# Mutating a Minibinder Against a Triticinae Chitinase

The binder studied here covers a mostly helical face of a chitinase from Triticinae, the wheat subtribe. Aromatic and aliphatic side chains line this surface, with polar residues scattered among them. The binder has 74 residues in three helices, the first of which makes most of the contacts.

Target sequence: MILRNYNYGIVGKGIKQDLLNHPELLEQNATLAFEAAIWRWMTPMKRKQPSAHDAFVGNWKPTKKDTLSKRYPGFGATMNILYGDAICGKGSIDNMNGIISHYQHYLDLMGVGAQHSGDNLDCADQVPFNPSSKSPDS

Starting binder: DDDEESFLLELALALIPVREARKERRKSKSFDDDDDDEEIEELFEAFVKILGKLYPNLITPKVRKLIKKVFKEL

Predicted complex (target, then binder):
Amino acid sequence: MILRNYNYGIVGKGIKQDLLNHPELLEQNATLAFEAAIWRWMTPMKRKQPSAHDAFVGNWKPTKKDTLSKRYPGFGATMNILYGDAICGKGSIDNMNGIISHYQHYLDLMGVGAQHSGDNLDCADQVPFNPSSKSPDS
Amino acid sequence: DDDEESFLLELALALIPVREARKERRKSKSFDDDDDDEEIEELFEAFVKILGKLYPNLITPKVRKLIKKVFKEL
Repeated sequence: MILRNYNYGIVGKGIKQDLLNHPELLEQNATLAFEAAIWRWMTPMKRKQPSAHDAFVGNWKPTKKDTLSKRYPGFGATMNILYGDAICGKGSIDNMNGIISHYQHYLDLMGVGAQHSGDNLDCADQVPFNPSSKSPDS
Repeated sequence: DDDEESFLLELALALIPVREARKERRKSKSFDDDDDDEEIEELFEAFVKILGKLYPNLITPKVRKLIKKVFKEL
């Protein structure tokens, strides 16, 4: 499974739940789990990073560091923001390939069509936004 | 109808984190097909309720049916 991608304290504050002391609420309450997921999607976790939403819709202008890290608007960058340490910068891997396939499948189910999935679907070559083992001082 | 297409596109993207959260929940429960079907229905209703609060004019009967199709595939 994809690793924890958001700080429980920050997410908990955003949806007004004590997730630091009660992380099990996300497993026990489907409504809270969805609120947390949507909040994560719409909210930048760091001041200098886009939200996943912004990275997808192009409401984010990559910096020079982003360009050197091959991070461009598209589905791949959204997954990098959310799960990058686990699935990005590792070449083509089955986990991310499966995620891309589900994304495209959902587009077909929604009637949008997988042909509208956009550019930069993968993050195989991208440097992760938030490496967990080399967290902020690295 | 660009607004609807853009909404559905982003919705498909946002369902990926929901799918990953559901996979984690399933690992912590005993498997039972009946329980899994009930969980899907509960998740669907919760998701539509949340979206109705965030996007009150976008959850039409058509969009609701499209969301349900995806939830059957989660």

Every structure and outcome described here is a computed prediction, not a measurement. Each step mutates the binder and compares the result with the working design, the best one so far.

## Step 1: R19E

Binder R19, in helix 1, lies against target H102 and hydrogen-bonds to it. Glutamate reverses its charge.

The variant underperforms the starting design in silico and cannot be placed confidently on the target. A shorter, acidic side chain may be unable to replace arginine's reach and hydrogen-bond donors.

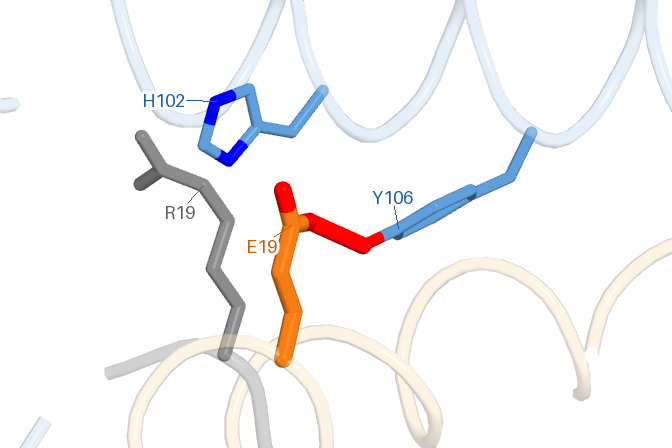
R19E beside target H102 and Y106, with the old side chain gray, the new one orange and target residues blue. Dashes in these pictures mark polar contacts in a single prediction; the text goes by what most predictions agree on, which may be fewer bonds.

## Step 2: P17K/F47L

Binder P17, in helix 1, grazes target A37, L82 and Y83, while F47, in helix 2, rests on target F34 and I38.

In silico, the pair underperforms, and its placement is uncertain. Adding charge near nonpolar residues or removing an aromatic ring could each be responsible.

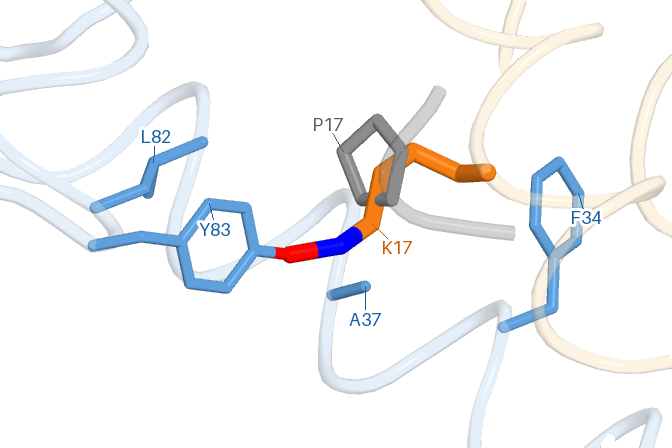
P17K with target F34, A37, L82 and Y83.

## Step 3: L15I/E20K

In helix 1, binder L15 contacts target Y106, and E20 lightly brushes target M1, I2, Y83 and I99.

This variant underperforms in silico, with no dependable model of the complex. Isoleucine's branching near the backbone might fit poorly, but its effect cannot be separated from the charge reversal.

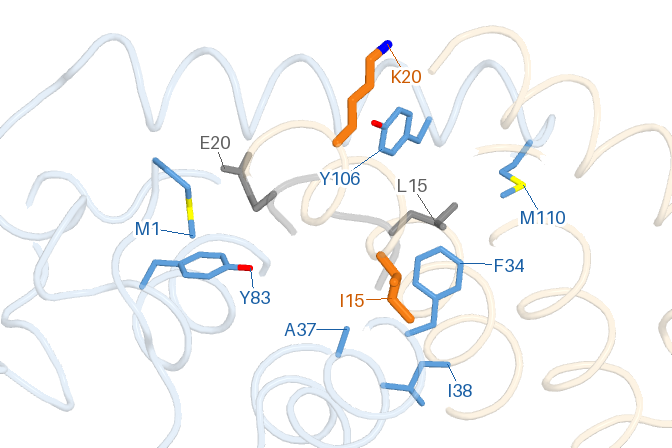
L15I/E20K laid onto the earlier design's pose, near target M1, F34, Y83 and Y106.

## Step 4: L11R/I16Y

Binder L11 touches target M110. Further along helix 1, I16 nestles among target F75, M79, H102, Y103 and Y106.

The double mutant underperforms in silico, and its binding geometry is unresolved. Tyrosine may crowd an enclosed site, or arginine may suit the methionine contact poorly.

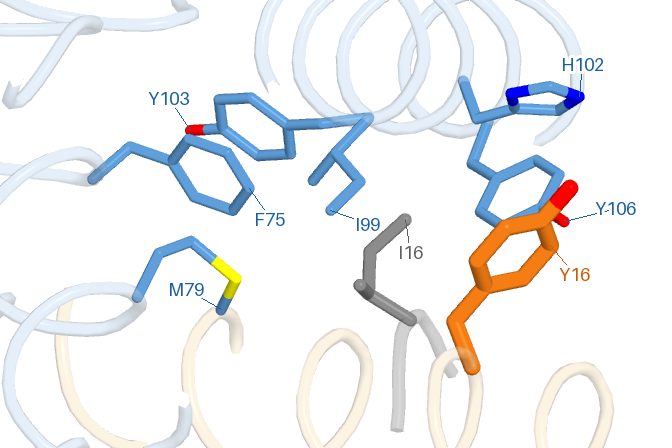
I16Y laid onto the earlier design's pose, among target F75, M79, H102, Y103 and Y106.

## Step 5: L13P

Binder L13 points from helix 1 into an aromatic pocket formed by target W41, F56, F75 and Y103.

Proline outperforms leucine in silico by a wide margin, so L13P enters the working design. P13 keeps the same partners. Binder P17 now reaches target W41, while binder E10 loses its hydrogen bond to that tryptophan. Proline usually disrupts helices, but its compact ring stacks well against aromatic faces and may let this helix seat better.

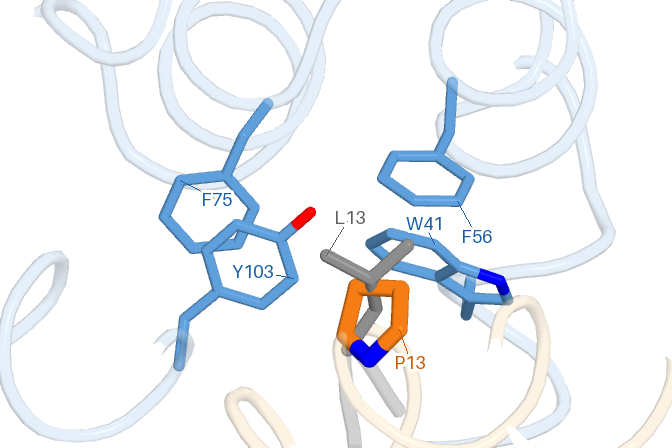
L13P among target W41, F56, F75 and Y103.

## Step 6: I50L

In the working design, binder I50, in helix 2, contacts target I10.

Swapping it for its isomer makes no appreciable difference in silico, and I50 stays. L50 only skims target I38, suggesting that precise packing here matters little.

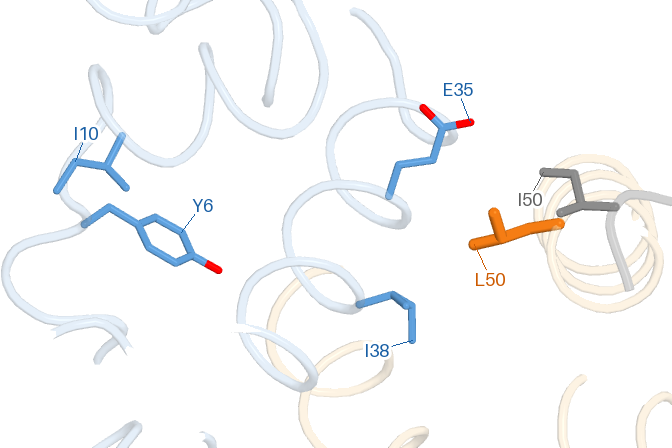
I50L near target Y6, I10, E35 and I38.

## Step 7: E20P/K69Y

Binder E20 now lies against target Y83 and I99, and K69, in helix 3, grazes target L109.

Together the mutations underperform heavily in silico. P20 holds no lasting contact, Y69 remains marginal, and the binder shifts, with its R25 and E39 leaving target A30. Proline may distort helix 1 here without an aromatic pocket to compensate, although tyrosine could contribute.

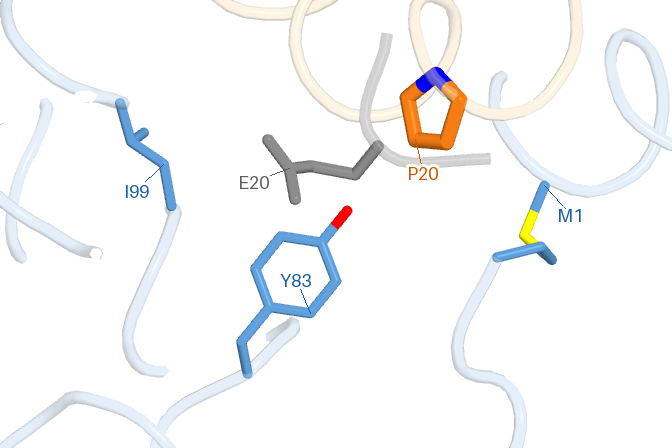
E20P near target M1, Y83 and I99.

## Step 8: I16L/L54I

Binder I16 occupies the site between target F75, M79, H102, Y103 and Y106, while L54, in helix 2, touches target Y6.

Though conservative, the exchange underperforms in silico. L16 loses target M79, and I54 finds no consistent partner. Side-chain shape probably matters at one or both positions.

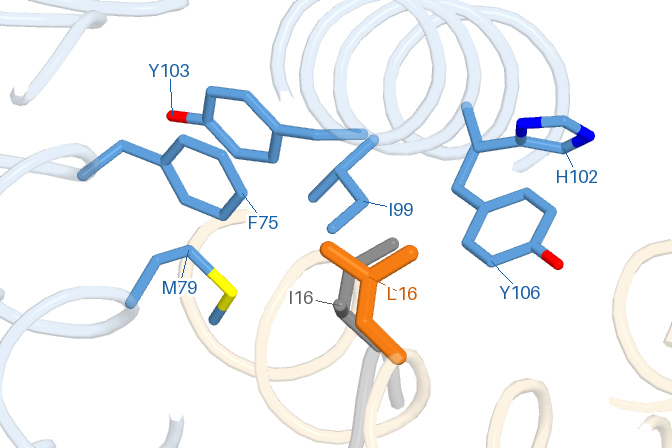
I16L among target F75, M79, H102, Y103 and Y106.

## Step 9: P13L/P17A

Both mutations remove prolines from helix 1. Binder P13 fills the aromatic pocket, and P17 contacts target W41 and L82.

The result underperforms the working design substantially in silico. L13 retains the pocket contacts, but A17 no longer reaches target L82. Given step 5, restoring leucine probably explains much of the decline, though alanine may add to it.

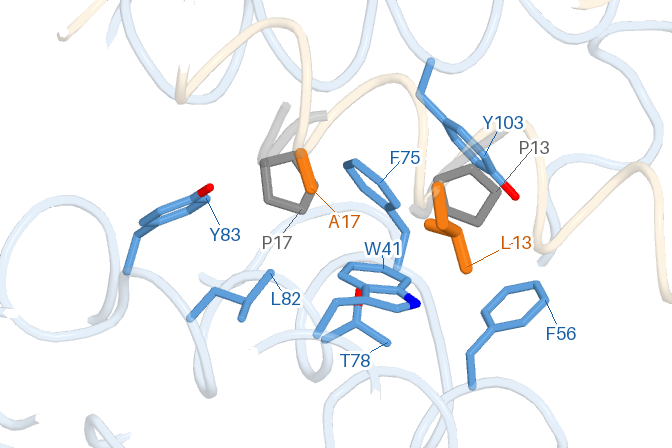
P13L/P17A with target W41, F56, F75, L82 and Y103.

## Step 10: L11S

Binder L11, which rests on target M110, becomes a small polar residue.

Serine underperforms in silico. It makes no sustained contact, and binder L15 picks up target M110. Leucine's nonpolar bulk, or its stronger preference for helices, may be what is missed.

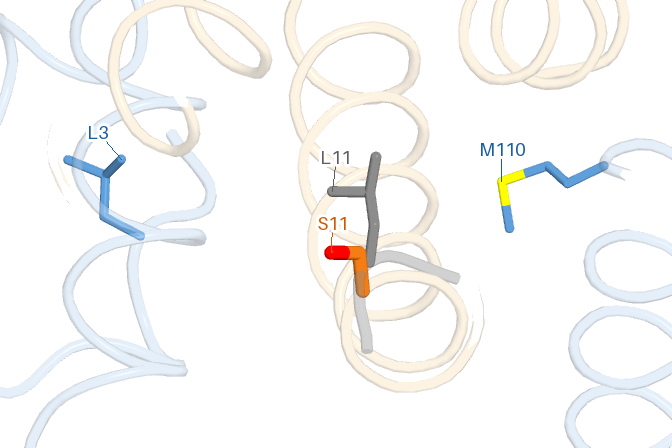
L11S near target L3 and M110.

## Step 11: E5A/R25K

At opposite ends of helix 1, binder E5 brushes target V112 and H116, while R25 touches target A30 and hydrogen-bonds to the backbone of target L26 and E27.

Performance in silico is essentially unchanged, and neither mutation is kept. A5 grazes target V112, and K25 grazes target A30. The lost hydrogen bonds seem dispensable, perhaps because water competes for them.

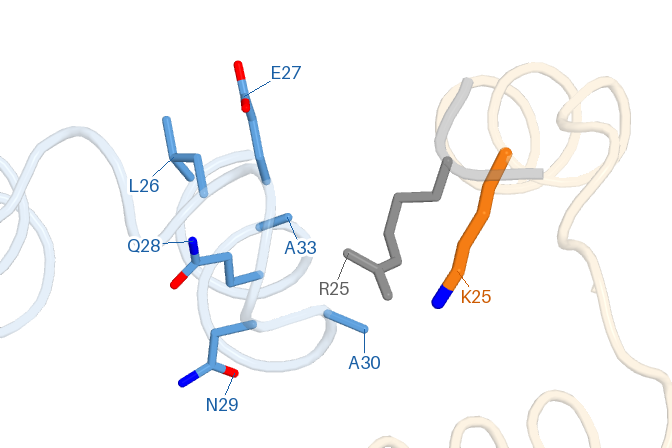
R25K beside target L26, E27, Q28, N29, A30 and A33.

## Step 12: L11R/L54F

Binder L11 contacts target M110, and binder L54 contacts target Y6. Both receive larger side chains.

In silico this combination underperforms. R11 hydrogen-bonds to target H53, and F54 meets target W39 and M42, so new contacts alone do not ensure improvement. Losing L11 is a plausible cause in light of step 10, but F54 is untested alone.

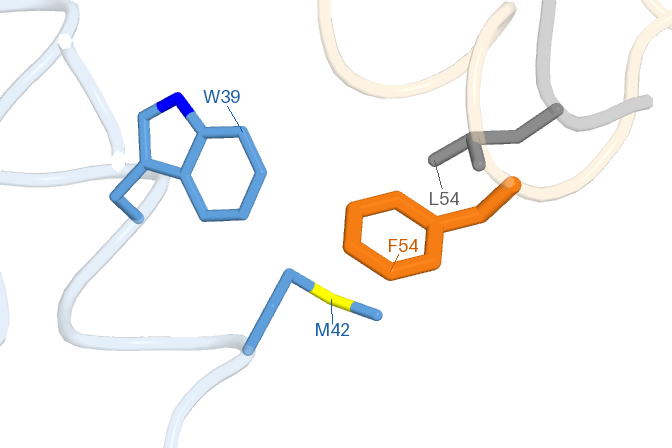
L54F near target W39 and M42, with the old binder laid onto the new pose.

## Step 13: A12E

Binder A12, in helix 1, sits against target Y106 and L107.

Glutamate underperforms alanine severely in silico. E12 keeps target Y106 but loses L107, and the binder moves on the surface. A larger, charged side chain probably cannot be accommodated in this close, nonpolar spot.

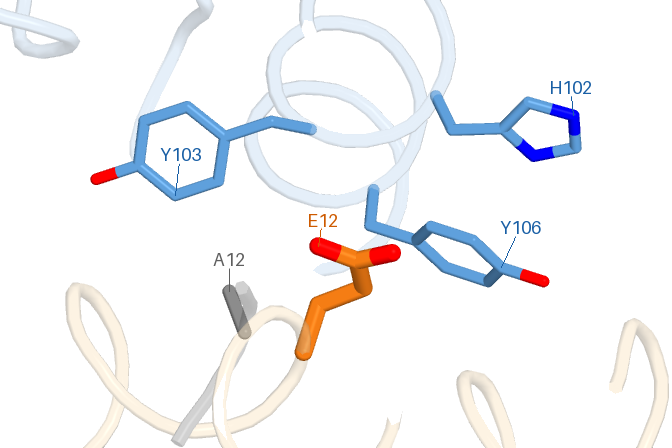
A12E near target H102, Y103 and Y106, with the old binder laid onto the new pose.

## Step 14: E10L/K69L

Binder E10 touches target V57, and binder K69 makes glancing contact with target L109.

The two leucines match the working design in silico and are not retained. L10 spreads across target H53, F56 and V57, while L69 stays peripheral. The contacts do not explain why the added packing brings no gain.

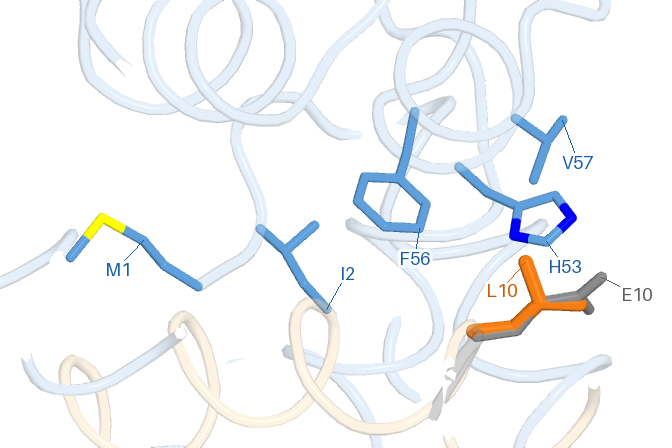
E10L near target H53, F56 and V57.

## Step 15: P17V

Binder P17 lies against target W41 and L82.

Valine performs comparably in silico, so proline remains. V17 keeps target W41 and trades L82 for A37. A compact nonpolar side chain with some bulk appears sufficient here.

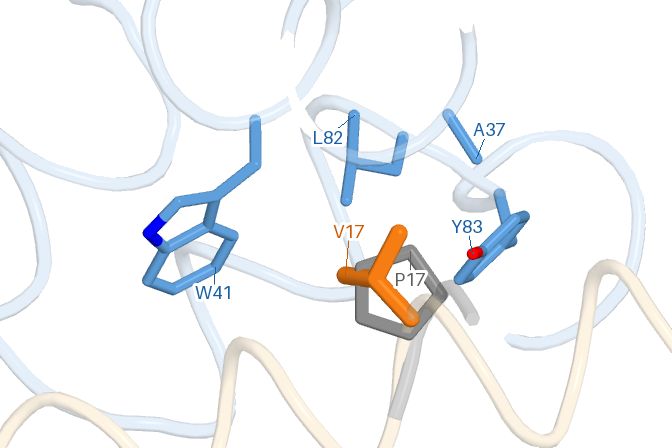
P17V with target A37, W41, L82 and Y83.

## Step 16: E20N

Binder E20, resting on target Y83 and I99, becomes shorter and neutral.

The variant is level with the working design in silico and is set aside. N20 hydrogen-bonds to target Y83, perhaps offsetting the lost packing. Negative charge seems unnecessary here.

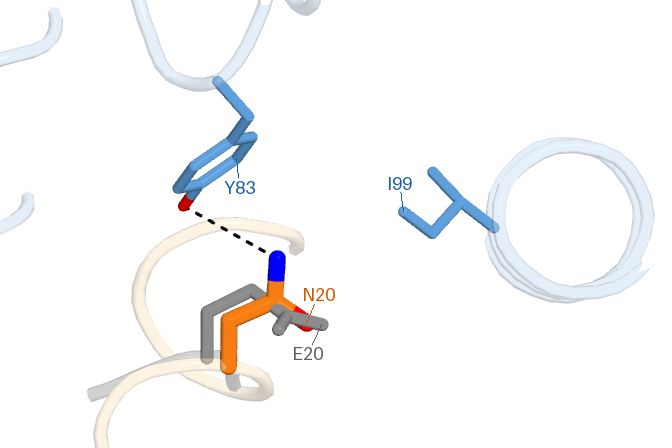
E20N beside target Y83 and I99.

## Step 17: A21I/R25F

Late in helix 1, binder A21 only skims target A33, F34 and A37. Binder R25 touches target A30 and hydrogen-bonds to the backbone of target L26 and E27.

The pair outperforms the working design in silico, and both mutations are carried forward. I21 settles against target A33 and F34, while F25 lies along target E27, Q28, N29, A30 and A33. The binder shifts, and its L15 takes over target M110 from L11. The target's small alanines probably leave room for larger nonpolar side chains, though neither mutation can be credited alone.

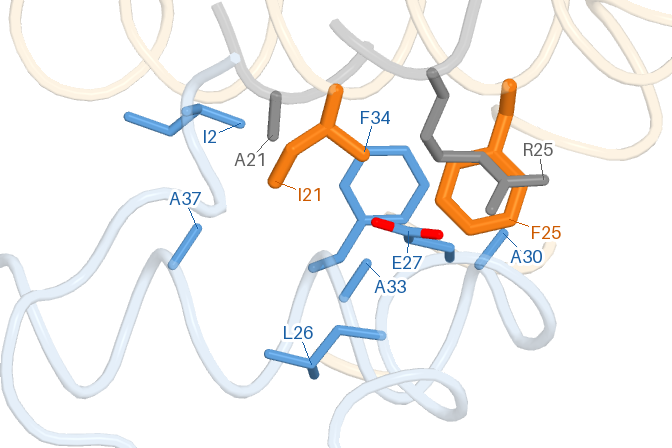
A21I/R25F near target E27, A30, A33, F34 and A37.

## Step 18: K53L

Binder K53, in helix 2, forms a salt bridge with target E35.

Leucine neither outperforms nor underperforms in silico, and K53 stays. L53 has no persistent contact, implying that the salt bridge adds little to predicted binding.

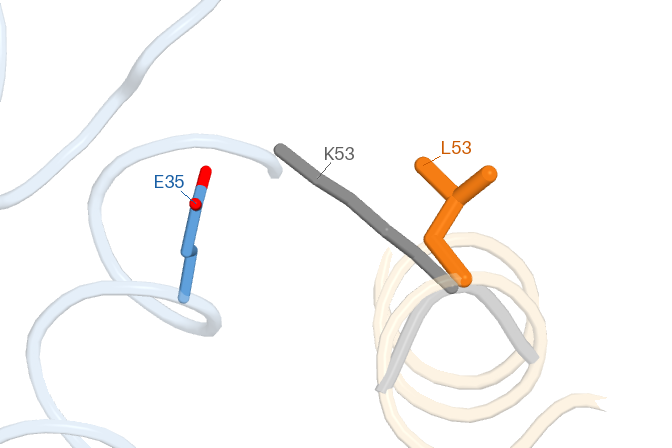
K53L beside target E35.

## What the target wants from a binder

The best design carries L13P/A21I/R25F. It far outperforms the starting design in silico, and its interface is predicted with confidence.

Final binder: DDDEESFLLELAPALIPVREIRKEFRKSKSFDDDDDDEEIEELFEAFVKILGKLYPNLITPKVRKLIKKVFKEL

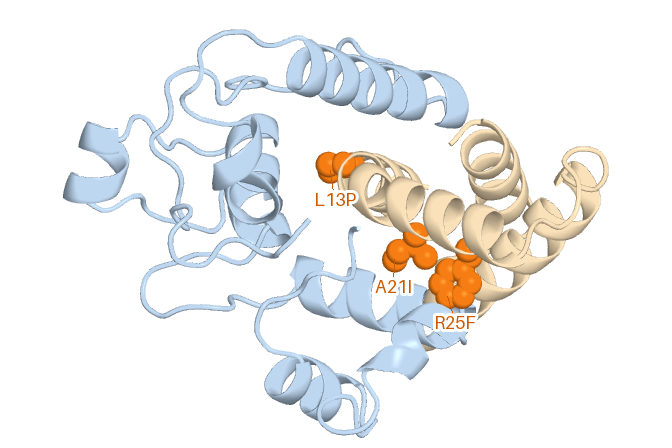
The final complex, with the target pale blue, the binder pale orange and side chains that differ from the start as orange spheres.

The predictions favor a largely nonpolar interface carried by helix 1. At its center, binder P13 faces target W41, F56, F75 and Y103, flanked by a small A12 against target Y103 and L107 and a branched I16 against target F75, M79, I99 and Y103. Binder position 17 accepts proline or valine beside target W41. Larger hydrophobic residues at binder positions 21 and 25, tested together, are favored over the target surface around A30, A33 and F34.

The other helices supply nonpolar support in the model: binder L43, F47 and F71 surround target F34, while binder L66, V70 and L74 cover the patch formed by target Y106, L109 and M110.

The models disfavor glutamate at binder positions 12 and 19 and serine at 11, where alanine, arginine and leucine, respectively, are preferred. Paired mutations also suggest caution with replacing I16 or placing proline at 20. Adding a peripheral hydrogen bond or removing the salt bridge changes little, so the predictions favor attention to nonpolar fit first.